# A helical minibinder on an oxidative stress repressor

The starting design was a 94-residue minibinder that laid its second, third and fourth helices against the oxidative stress genes repressor from Selenomonadaceae. Nothing here was measured in a laboratory: every structure and every effect on binding was a computational prediction.

Target sequence: MLDNKKVTELLRKKGFKVTPQRLAIYNALCNTKAHPNAEMIFNKLQPYYPTMSLATIYKTVDILHEIGLINILNVGEDSFRYDANTSSHAHICCTECGRVDDIMIDFAKCVEEIASQSSYDVHRHQFYFYGTCAECKAKLNSKAKVS

Starting binder: MSVLALLRRQFDFLDELEALEDDDEFKDQINEIRRQLRAIRDDEDRREAYMEVLREEPETFFEAVGAVLAHYAKSEEVRERAREFFRRLEELFQ

Predicted structure:
């Protein structure tokens, strides 16, 4: 269950208006593992908020990122993906279909080693992997077999 | 329940809450929600789309609306009424 009280308190504390659209955008991100881009969020919420603009989506995800409630994922596409799971984990992108999945491996020791070797204070990190998902592998194998 | 009956229940409830609170920010949120519901009510394709997404994931809308109204409400009575009403509507789709 979403902690709407916590998100409303953070928005207010940081000087942002609490609106139904902003909470709905955050709730949509919390209720999915699909790692949607802004257009996917917009299309999902359009039936509820038919007068809401795509600009509202972009502004809201920027606000949610600024207050620490979401991560912005740059997987090399034309548009960013968004993730309400801010815990340390990795992402893997299918280069054939563009799906983005979570990899829930603990990278803490890897990050500690990077900090040690670099002598940096590491403030954030994101791990991206790229490959072919199981569904696309099956399709490619079927096309090779038929052809 | 028909989509027009569901929308009427929401409009009626928003009228009740507005009568209980004399706060400009609360009324602004009430009016924004009304604007969206009117846009849905007045277009057959939007009514159909609204019901389709509510059958799939009703909590995305109802919890957000309830939470915002509870946030701006000045009295605990109005906060609890807002949360409970939209939770009950959510349950209709479970």
């Amino acid at each position: 269950m979403l902690d709407n009280k916590k998100v409303t308190e953070l928005l207010r504390k940081k000087g942002f208006k609490v609106t139904p659209q902003r909470l709905a955008i955050y709730n949509a991100l919390c209720n999915t593992k699909a790692h949607p881009n802004a257009e996917m969020i917009f299309n999902k919420l359009q039936p509820y908020y038919p007068t809401m603009s795509l600009a509202t989506i972009y502004k809201t995800v920027d606000i949610l990122h600024e207050i620490g409630l979401i991560n912005i994922l740059n997987v090399g596409e034309d548009s960013f993906r968004y993730d309400a799971n801010t815990s340390s984990h990795a992402h893997i992108c299918c280069t054939e279909c563009g799906r983005v999945d979570d990899i829930m491996i603990d990278f803490a020791k890897c990050v500690e080693e990077i900090a040690s070797q670099s002598s940096y204070d590491v403030h954030r990190h994101q791990f991206y992997f790229y490959g072919t998902c199981a569904e696309c592998k099956a399709k490619l194998n079927s096309k090779a077999k038929v052809s | 329940m028909s989509v027009l009956a569901l929308l009427r229940r929401q409009f009626d409830f928003l009228d009740e809450l507005e009568a209980l609170e004399d706060d400009d920010e609360f009324k602004d949120q009430i009016n924004e929600i009304r604007r969206q519901l009117r846009a849905i009510r007045d277009d057959e394709d939007r009514r159909e789309a609204y019901m389709e997404v509510l059958r799939e994931e009703p909590e995305t809308f109802f919890e957000a609306v309830g939470a915002v109204l509870a946030h701006y409400a000045k009295s605990e009575e109005v906060r609890e009424r807002a949360r409970e009403f939209f939770r009950r509507l959510e349950e209709l789709f479970q």

Binder helix 2 ran past the target loop carrying Tyr49, Pro50 and Thr51, where binder Arg35 and Gln36 made hydrogen bonds. Helix 3 covered target Pro47 and Tyr48, and binder Glu57, in the following loop, formed a salt bridge with target Lys44. Helix 4 stretched from target Tyr48, across Leu23 and Pro20, to Val18 and Arg12.

## Helix 2 and the target's loops

The first round changed binder Ala39 to Val, in helix 2, and the design ranked far better than the start. Both side chains rested on target Pro50, and elsewhere binder Thr60 gained a contact with target Ala28. Valine's extra methyl groups probably covered the nonpolar proline ring more fully. This variant became the current lead.

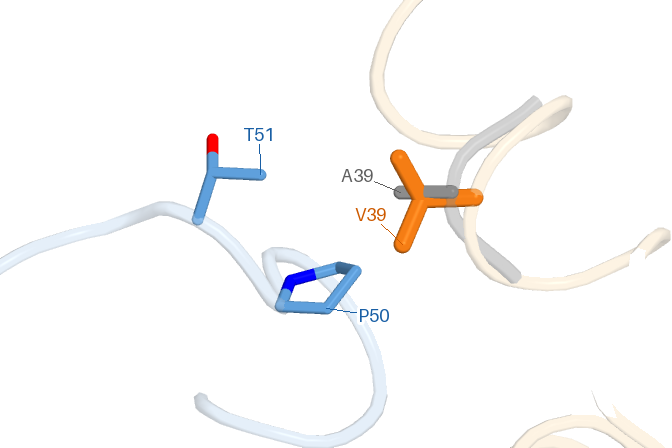
Binder Ala39 to Val beside target Pro50 and Thr51, with the old side chain in gray, the new one in orange and target residues in blue. These views use one predicted model apiece and draw its polar contacts as dashes; the description keeps to bonds found in a majority of the models.

The next round paired binder Phe61 to Leu with Val68 to Tyr, both in helix 4. Computed binding went down sharply, and neither was kept. Leu61 still met target Tyr48 and Tyr49, while Tyr68 lay against target Val18, Thr19 and Pro20 without valine's contact to Leu23. Binder Gln36 also lost touch with target Pro50, as did binder Glu57 with target Asn31. Removing one aromatic ring or crowding in another could have been responsible, but the pairing left that unresolved.

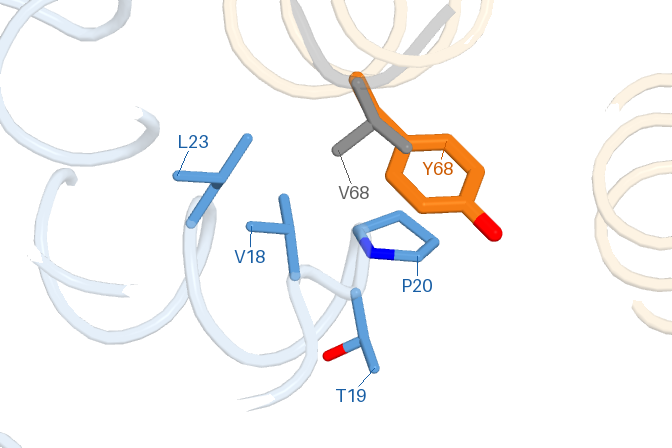
Binder Val68 to Tyr, with target Val18, Thr19, Pro20 and Leu23.

Binder Gln29 to Arg, in helix 2, came together with Leu54 to Met, in helix 3. This variant ranked far worse and was dropped. Gln29 had only grazed the target from Lys17 to Pro20, whereas Leu54 had leaned on target Tyr48. The mutant could not be placed reliably on the target, so there were no new contacts to explain the loss.

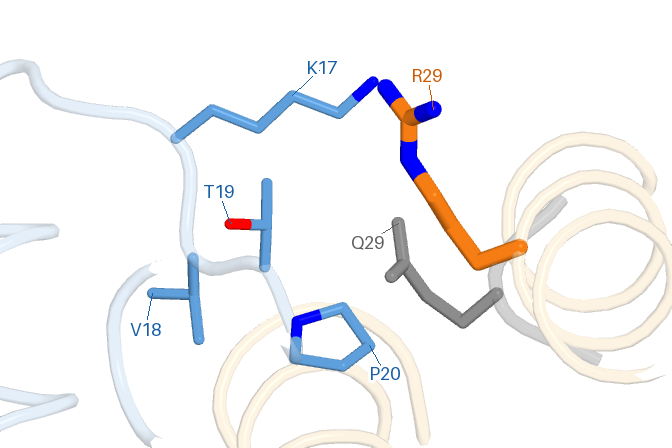
Binder Gln29 to Arg near target Lys17, Val18, Thr19 and Pro20, with the variant overlaid on the earlier design's pose.

## The surface around target Tyr48

With binder Val53 to Ala, in helix 3, the design was expected to be a stronger binder, and it became the current lead. Alanine kept valine's packing against target Pro47 and Tyr48 and the backbone hydrogen bond to Tyr48, so the contacts did not explain the gain. One possibility was that alanine suited this stretch of helix better than valine, which branches close to the backbone.

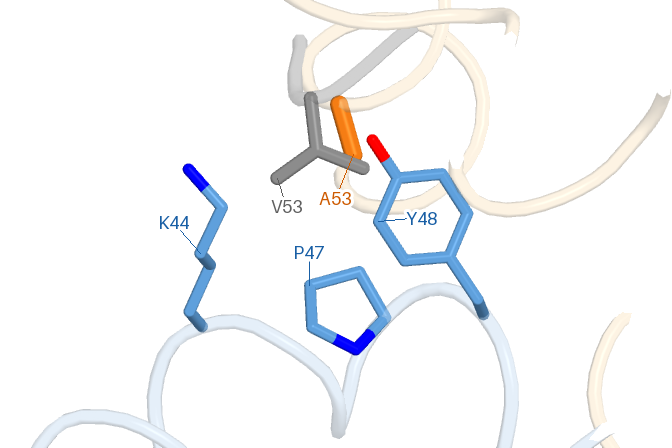
Binder Val53 to Ala, with target Lys44, Pro47 and Tyr48.

At the start of helix 4, one round combined binder Glu59 to Ser with Thr60 to Leu. Computed binding went up, and both mutations were carried forward. Glu59 had brushed target Asn27 and Asn31, while serine made no lasting contact. Leu60 kept threonine's contacts with target Ala28 and Tyr48, reached Ala24, Asn27 and Leu45 as well, and made a backbone hydrogen bond to target Tyr49. A larger hydrophobic side chain plausibly filled the space between these target helices, although neither mutation was tested alone.

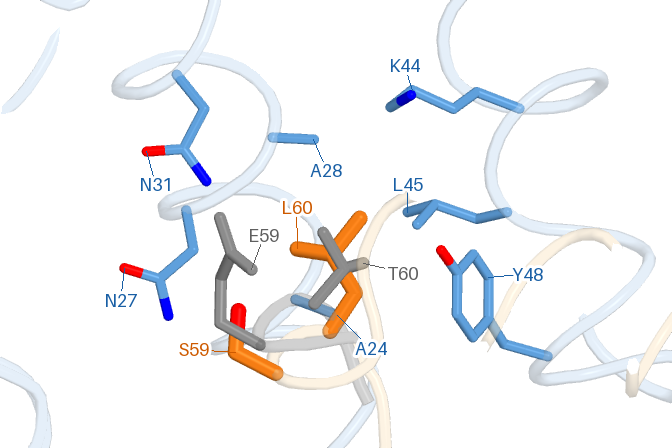
Binder Thr60 to Leu and Glu59 to Ser, with target Ala24, Asn27, Ala28, Asn31, Leu45 and Tyr48.

## Along helices 3 and 4

One turn farther along helix 4, binder Glu63 to Gly ranked about the same as the current lead and was not kept. Glutamate had skimmed target Asn4, and glycine made only faint contact with target Met1 and Asn4. The acidic side chain apparently contributed little there.

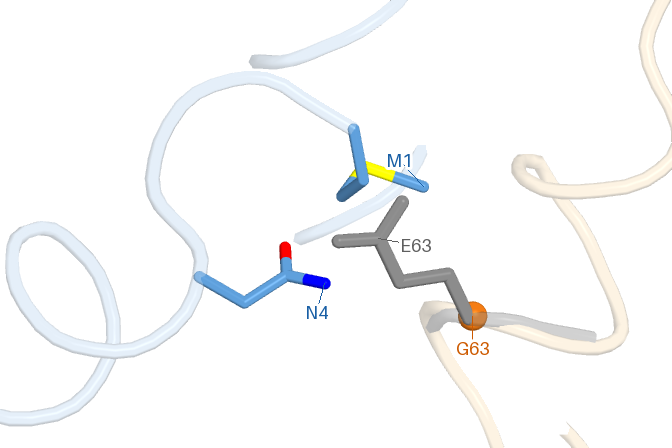
Binder Glu63 to Gly near target Met1 and Asn4.

Binder Val68 to Ala and His71 to Tyr, both in helix 4, together left computed binding essentially unchanged, and the current lead stayed. Val68 had touched target Val18, Thr19, Pro20 and Leu23, of which alanine reached only Pro20. Tyr71 preserved histidine's packing against target Thr8, Arg12 and Val18 and added a hydrogen bond to Arg12, while binder Ile33 picked up target Pro20. Gains may have offset losses, or each mutation may have mattered little.

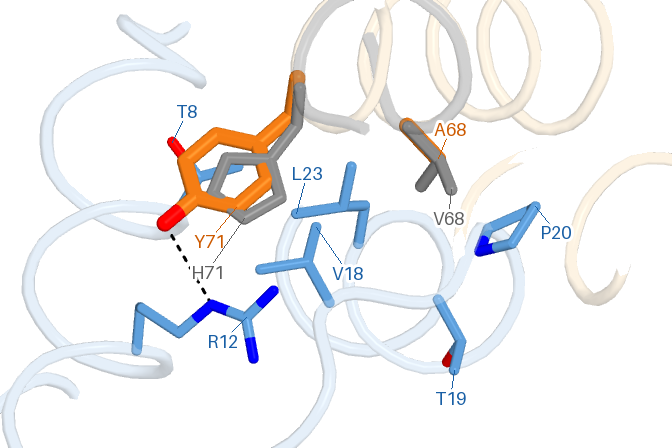
Binder Val68 to Ala and His71 to Tyr, with target Thr8, Arg12, Val18, Thr19, Pro20 and Leu23.

Back in helix 3, binder Ala53 to Phe ranked level with the current lead, so alanine remained. The ring added a contact with target Lys44 while retaining the packing against Pro47 and Tyr48 and the backbone hydrogen bond. Since a small and a large residue did equally well, valine's earlier disadvantage was unlikely to have been bulk. Its branching next to the backbone, which both alanine and phenylalanine lack, remained a plausible explanation.

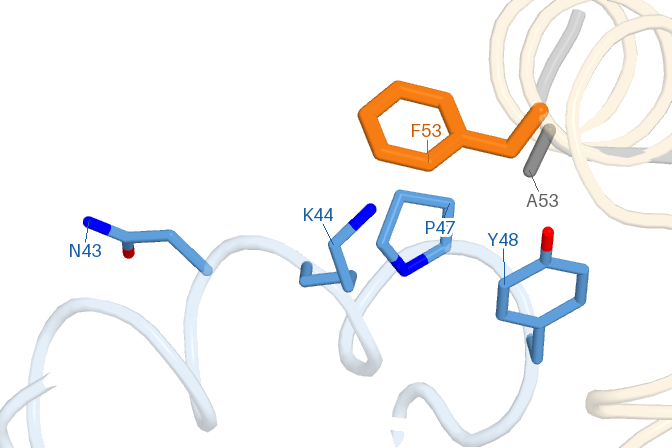
Binder Ala53 to Phe, with target Asn43, Lys44, Pro47 and Tyr48.

## The flanks at target Pro50 and Asn4

The following round combined binder Val39 to Ala, in helix 2, with Tyr50 to Phe, in helix 3. The variant was expected to bind about as well as the current lead and was not adopted. Valine had sat against target Pro50 and Thr51, which alanine scarcely reached. Binder Phe50 settled onto target Tyr48, where the tyrosine had made only glancing contact. Elsewhere, binder Glu63 gained a hydrogen bond to target Asn4, but binder Arg35 lost its packing against target Thr51, and binder Ala49 and Ala53 lost theirs against target Pro47.

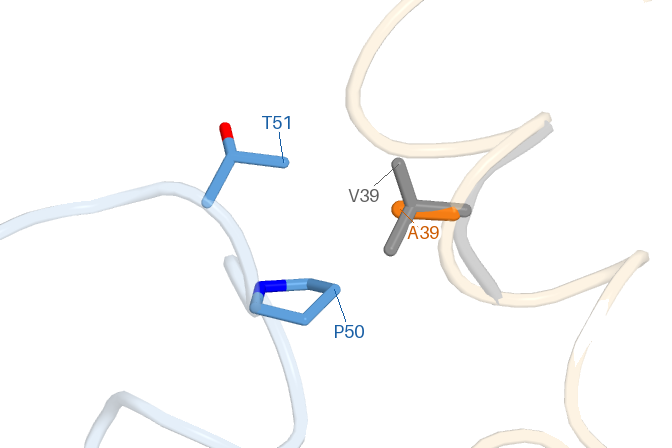
Binder Val39 to Ala beside target Pro50 and Thr51.

Binder Val39 to Ala was then made alone. It ranked far worse, and valine stayed. Where Val39 had covered target Pro50 and Thr51, the alanine variant yielded no dependable binding arrangement at all. This agreed with the first round and suggested that binder Phe50 had compensated in the paired variant, perhaps through its contact with target Tyr48. A neutral pair of mutations had concealed a costly one.

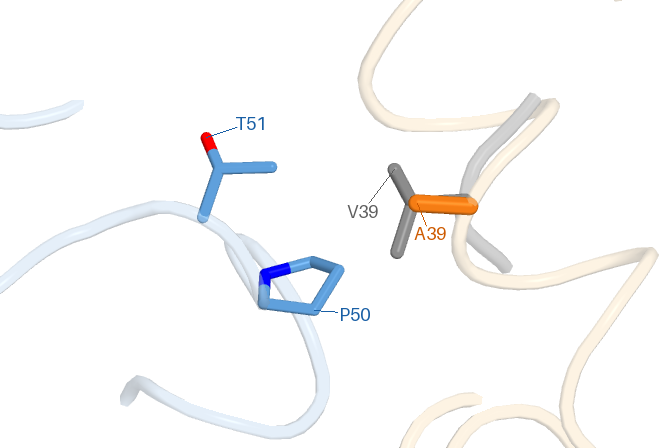
Binder Val39 to Ala at target Pro50 and Thr51, with the variant overlaid on the earlier design's pose.

In helix 4, binder Ala67 to Gly was expected to give a much weaker binder and was set aside. Alanine's methyl group had rested against target Asn4. Glycine held no consistent contact, and the binder shifted on the target. The lost packing, glycine's tendency to loosen a helix, or both could have been the cause. Glycine had been tolerated at binder position 63, so the cost seemed particular to this site.

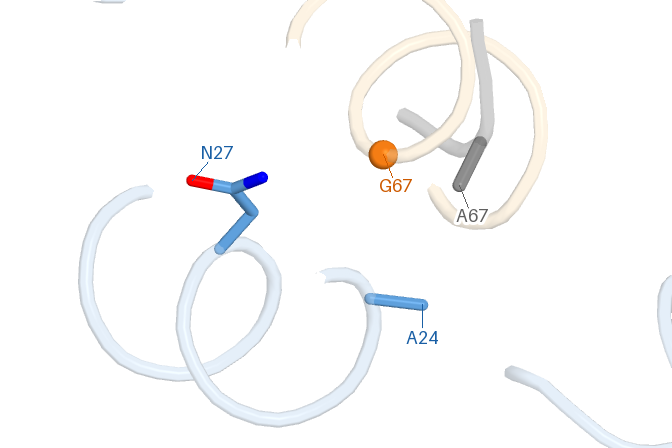
Binder Ala67 to Gly, with target Ala24 and Asn27 drawn and the old binder overlaid on the new pose.

Changing binder Arg46 to Tyr, in helix 3, left computed binding about where it was, and arginine was retained. Arginine had lain against target Pro50, whereas tyrosine found no regular partner on the target. That contact therefore seemed dispensable, at least while binder Val39 and Ile40 were there to cover the same proline.

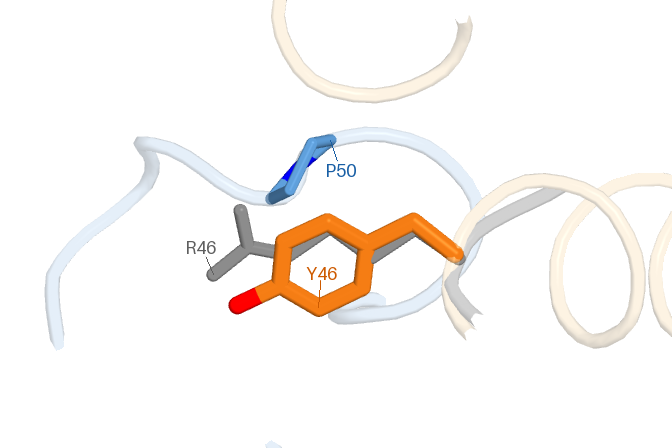
Binder Arg46 to Tyr near target Pro50.

Binder Val39 to Tyr, in helix 2, ranked about the same and did not replace the current lead. Tyrosine covered target Pro50 and Thr51, as valine had. Taken with the alanine variants, this suggested that the position needed enough side chain to lie well against the loop, with no evident reward for going beyond valine.

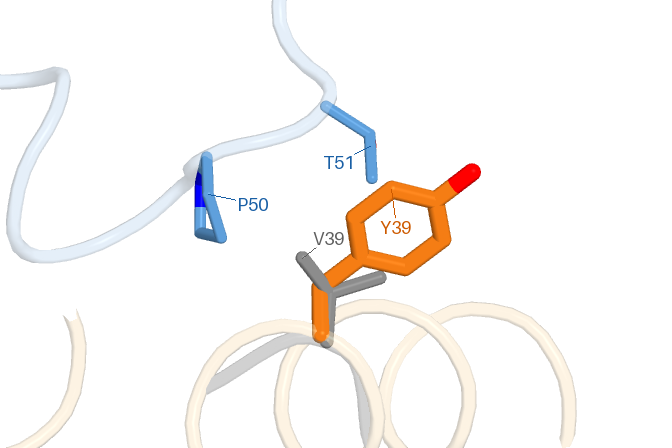
Binder Val39 to Tyr beside target Pro50 and Thr51.

## Helix 4 at target Arg12 and Val18

After binder His71 to Thr, computed binding held roughly steady, and histidine stayed. Threonine kept the contacts with target Thr8 and Arg12, lost the one with Val18 and made a backbone hydrogen bond to Arg12. An aromatic ring did not appear necessary against this partly polar patch.

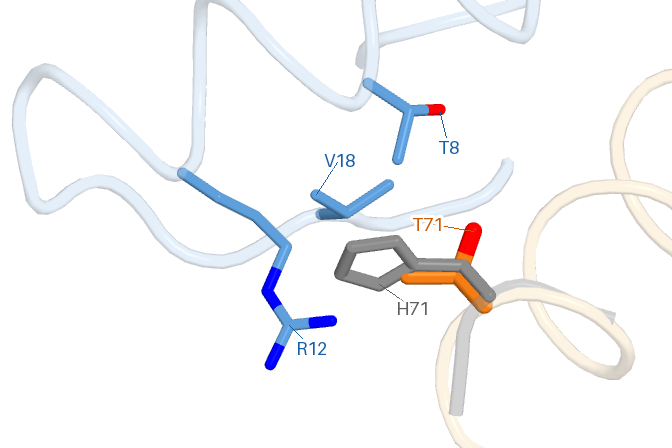
Binder His71 to Thr, with target Thr8, Arg12 and Val18.

The neighboring mutation, binder Tyr72 to Val, also ranked alongside the current lead and was not kept. Tyrosine had both leaned on target Val18 and hydrogen-bonded to its backbone, while valine merely brushed target Arg12. Binder Gln29, however, now formed a hydrogen bond to the backbone of target Val18, which may have made up for the loss.

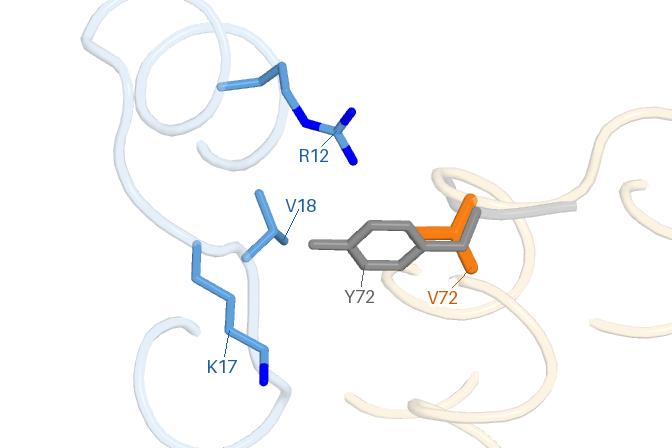
Binder Tyr72 to Val, with target Arg12, Lys17 and Val18.

## The whole interface

The best design overall came from the fifth round and carried Ala39 to Val, Val53 to Ala, Glu59 to Ser and Thr60 to Leu. It ranked far better than the start, and its interface was predicted with confidence.

Final binder: MSVLALLRRQFDFLDELEALEDDDEFKDQINEIRRQLRVIRDDEDRREAYMEALREEPSLFFEAVGAVLAHYAKSEEVRERAREFFRRLEELFQ

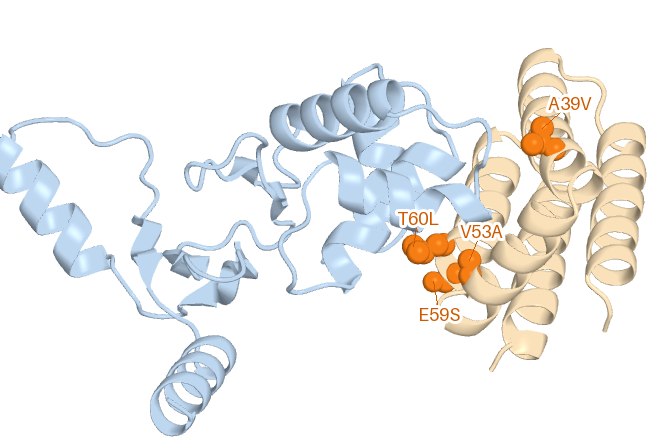
The final complex, with the target in pale blue, the binder in pale orange and the side chains that differ from the start as orange spheres.

At target Pro50 and Thr51, the predictions favored more than a methyl group at binder position 39, where valine and tyrosine served alike, next to hydrogen bonds from binder Arg35 and Gln36. Around target Tyr48, they favored alanine or phenylalanine over valine at binder position 53, and a hydrophobic leucine at 60, tested only with serine at 59. Binder Leu54 and Phe61 completed that nonpolar cluster, bordered by salt bridges from binder Glu56 and Glu57 to target Lys44. Farther along helix 4, the best design kept Ala67 against target Asn4 and Val68 over target Pro20 and Leu23, while binder positions 46, 63, 71 and 72 tolerated the substitutions tried.

The predictions argued against glycine at binder position 67, and against alanine at 39 unless Phe50 accompanied it. They also disfavored two binder pairs, Leu61 with Tyr68 and Arg29 with Met54, without singling out either member. Above all, they favored good nonpolar cover over target Pro50 and the surface around Tyr48, with polar contacts along the edges.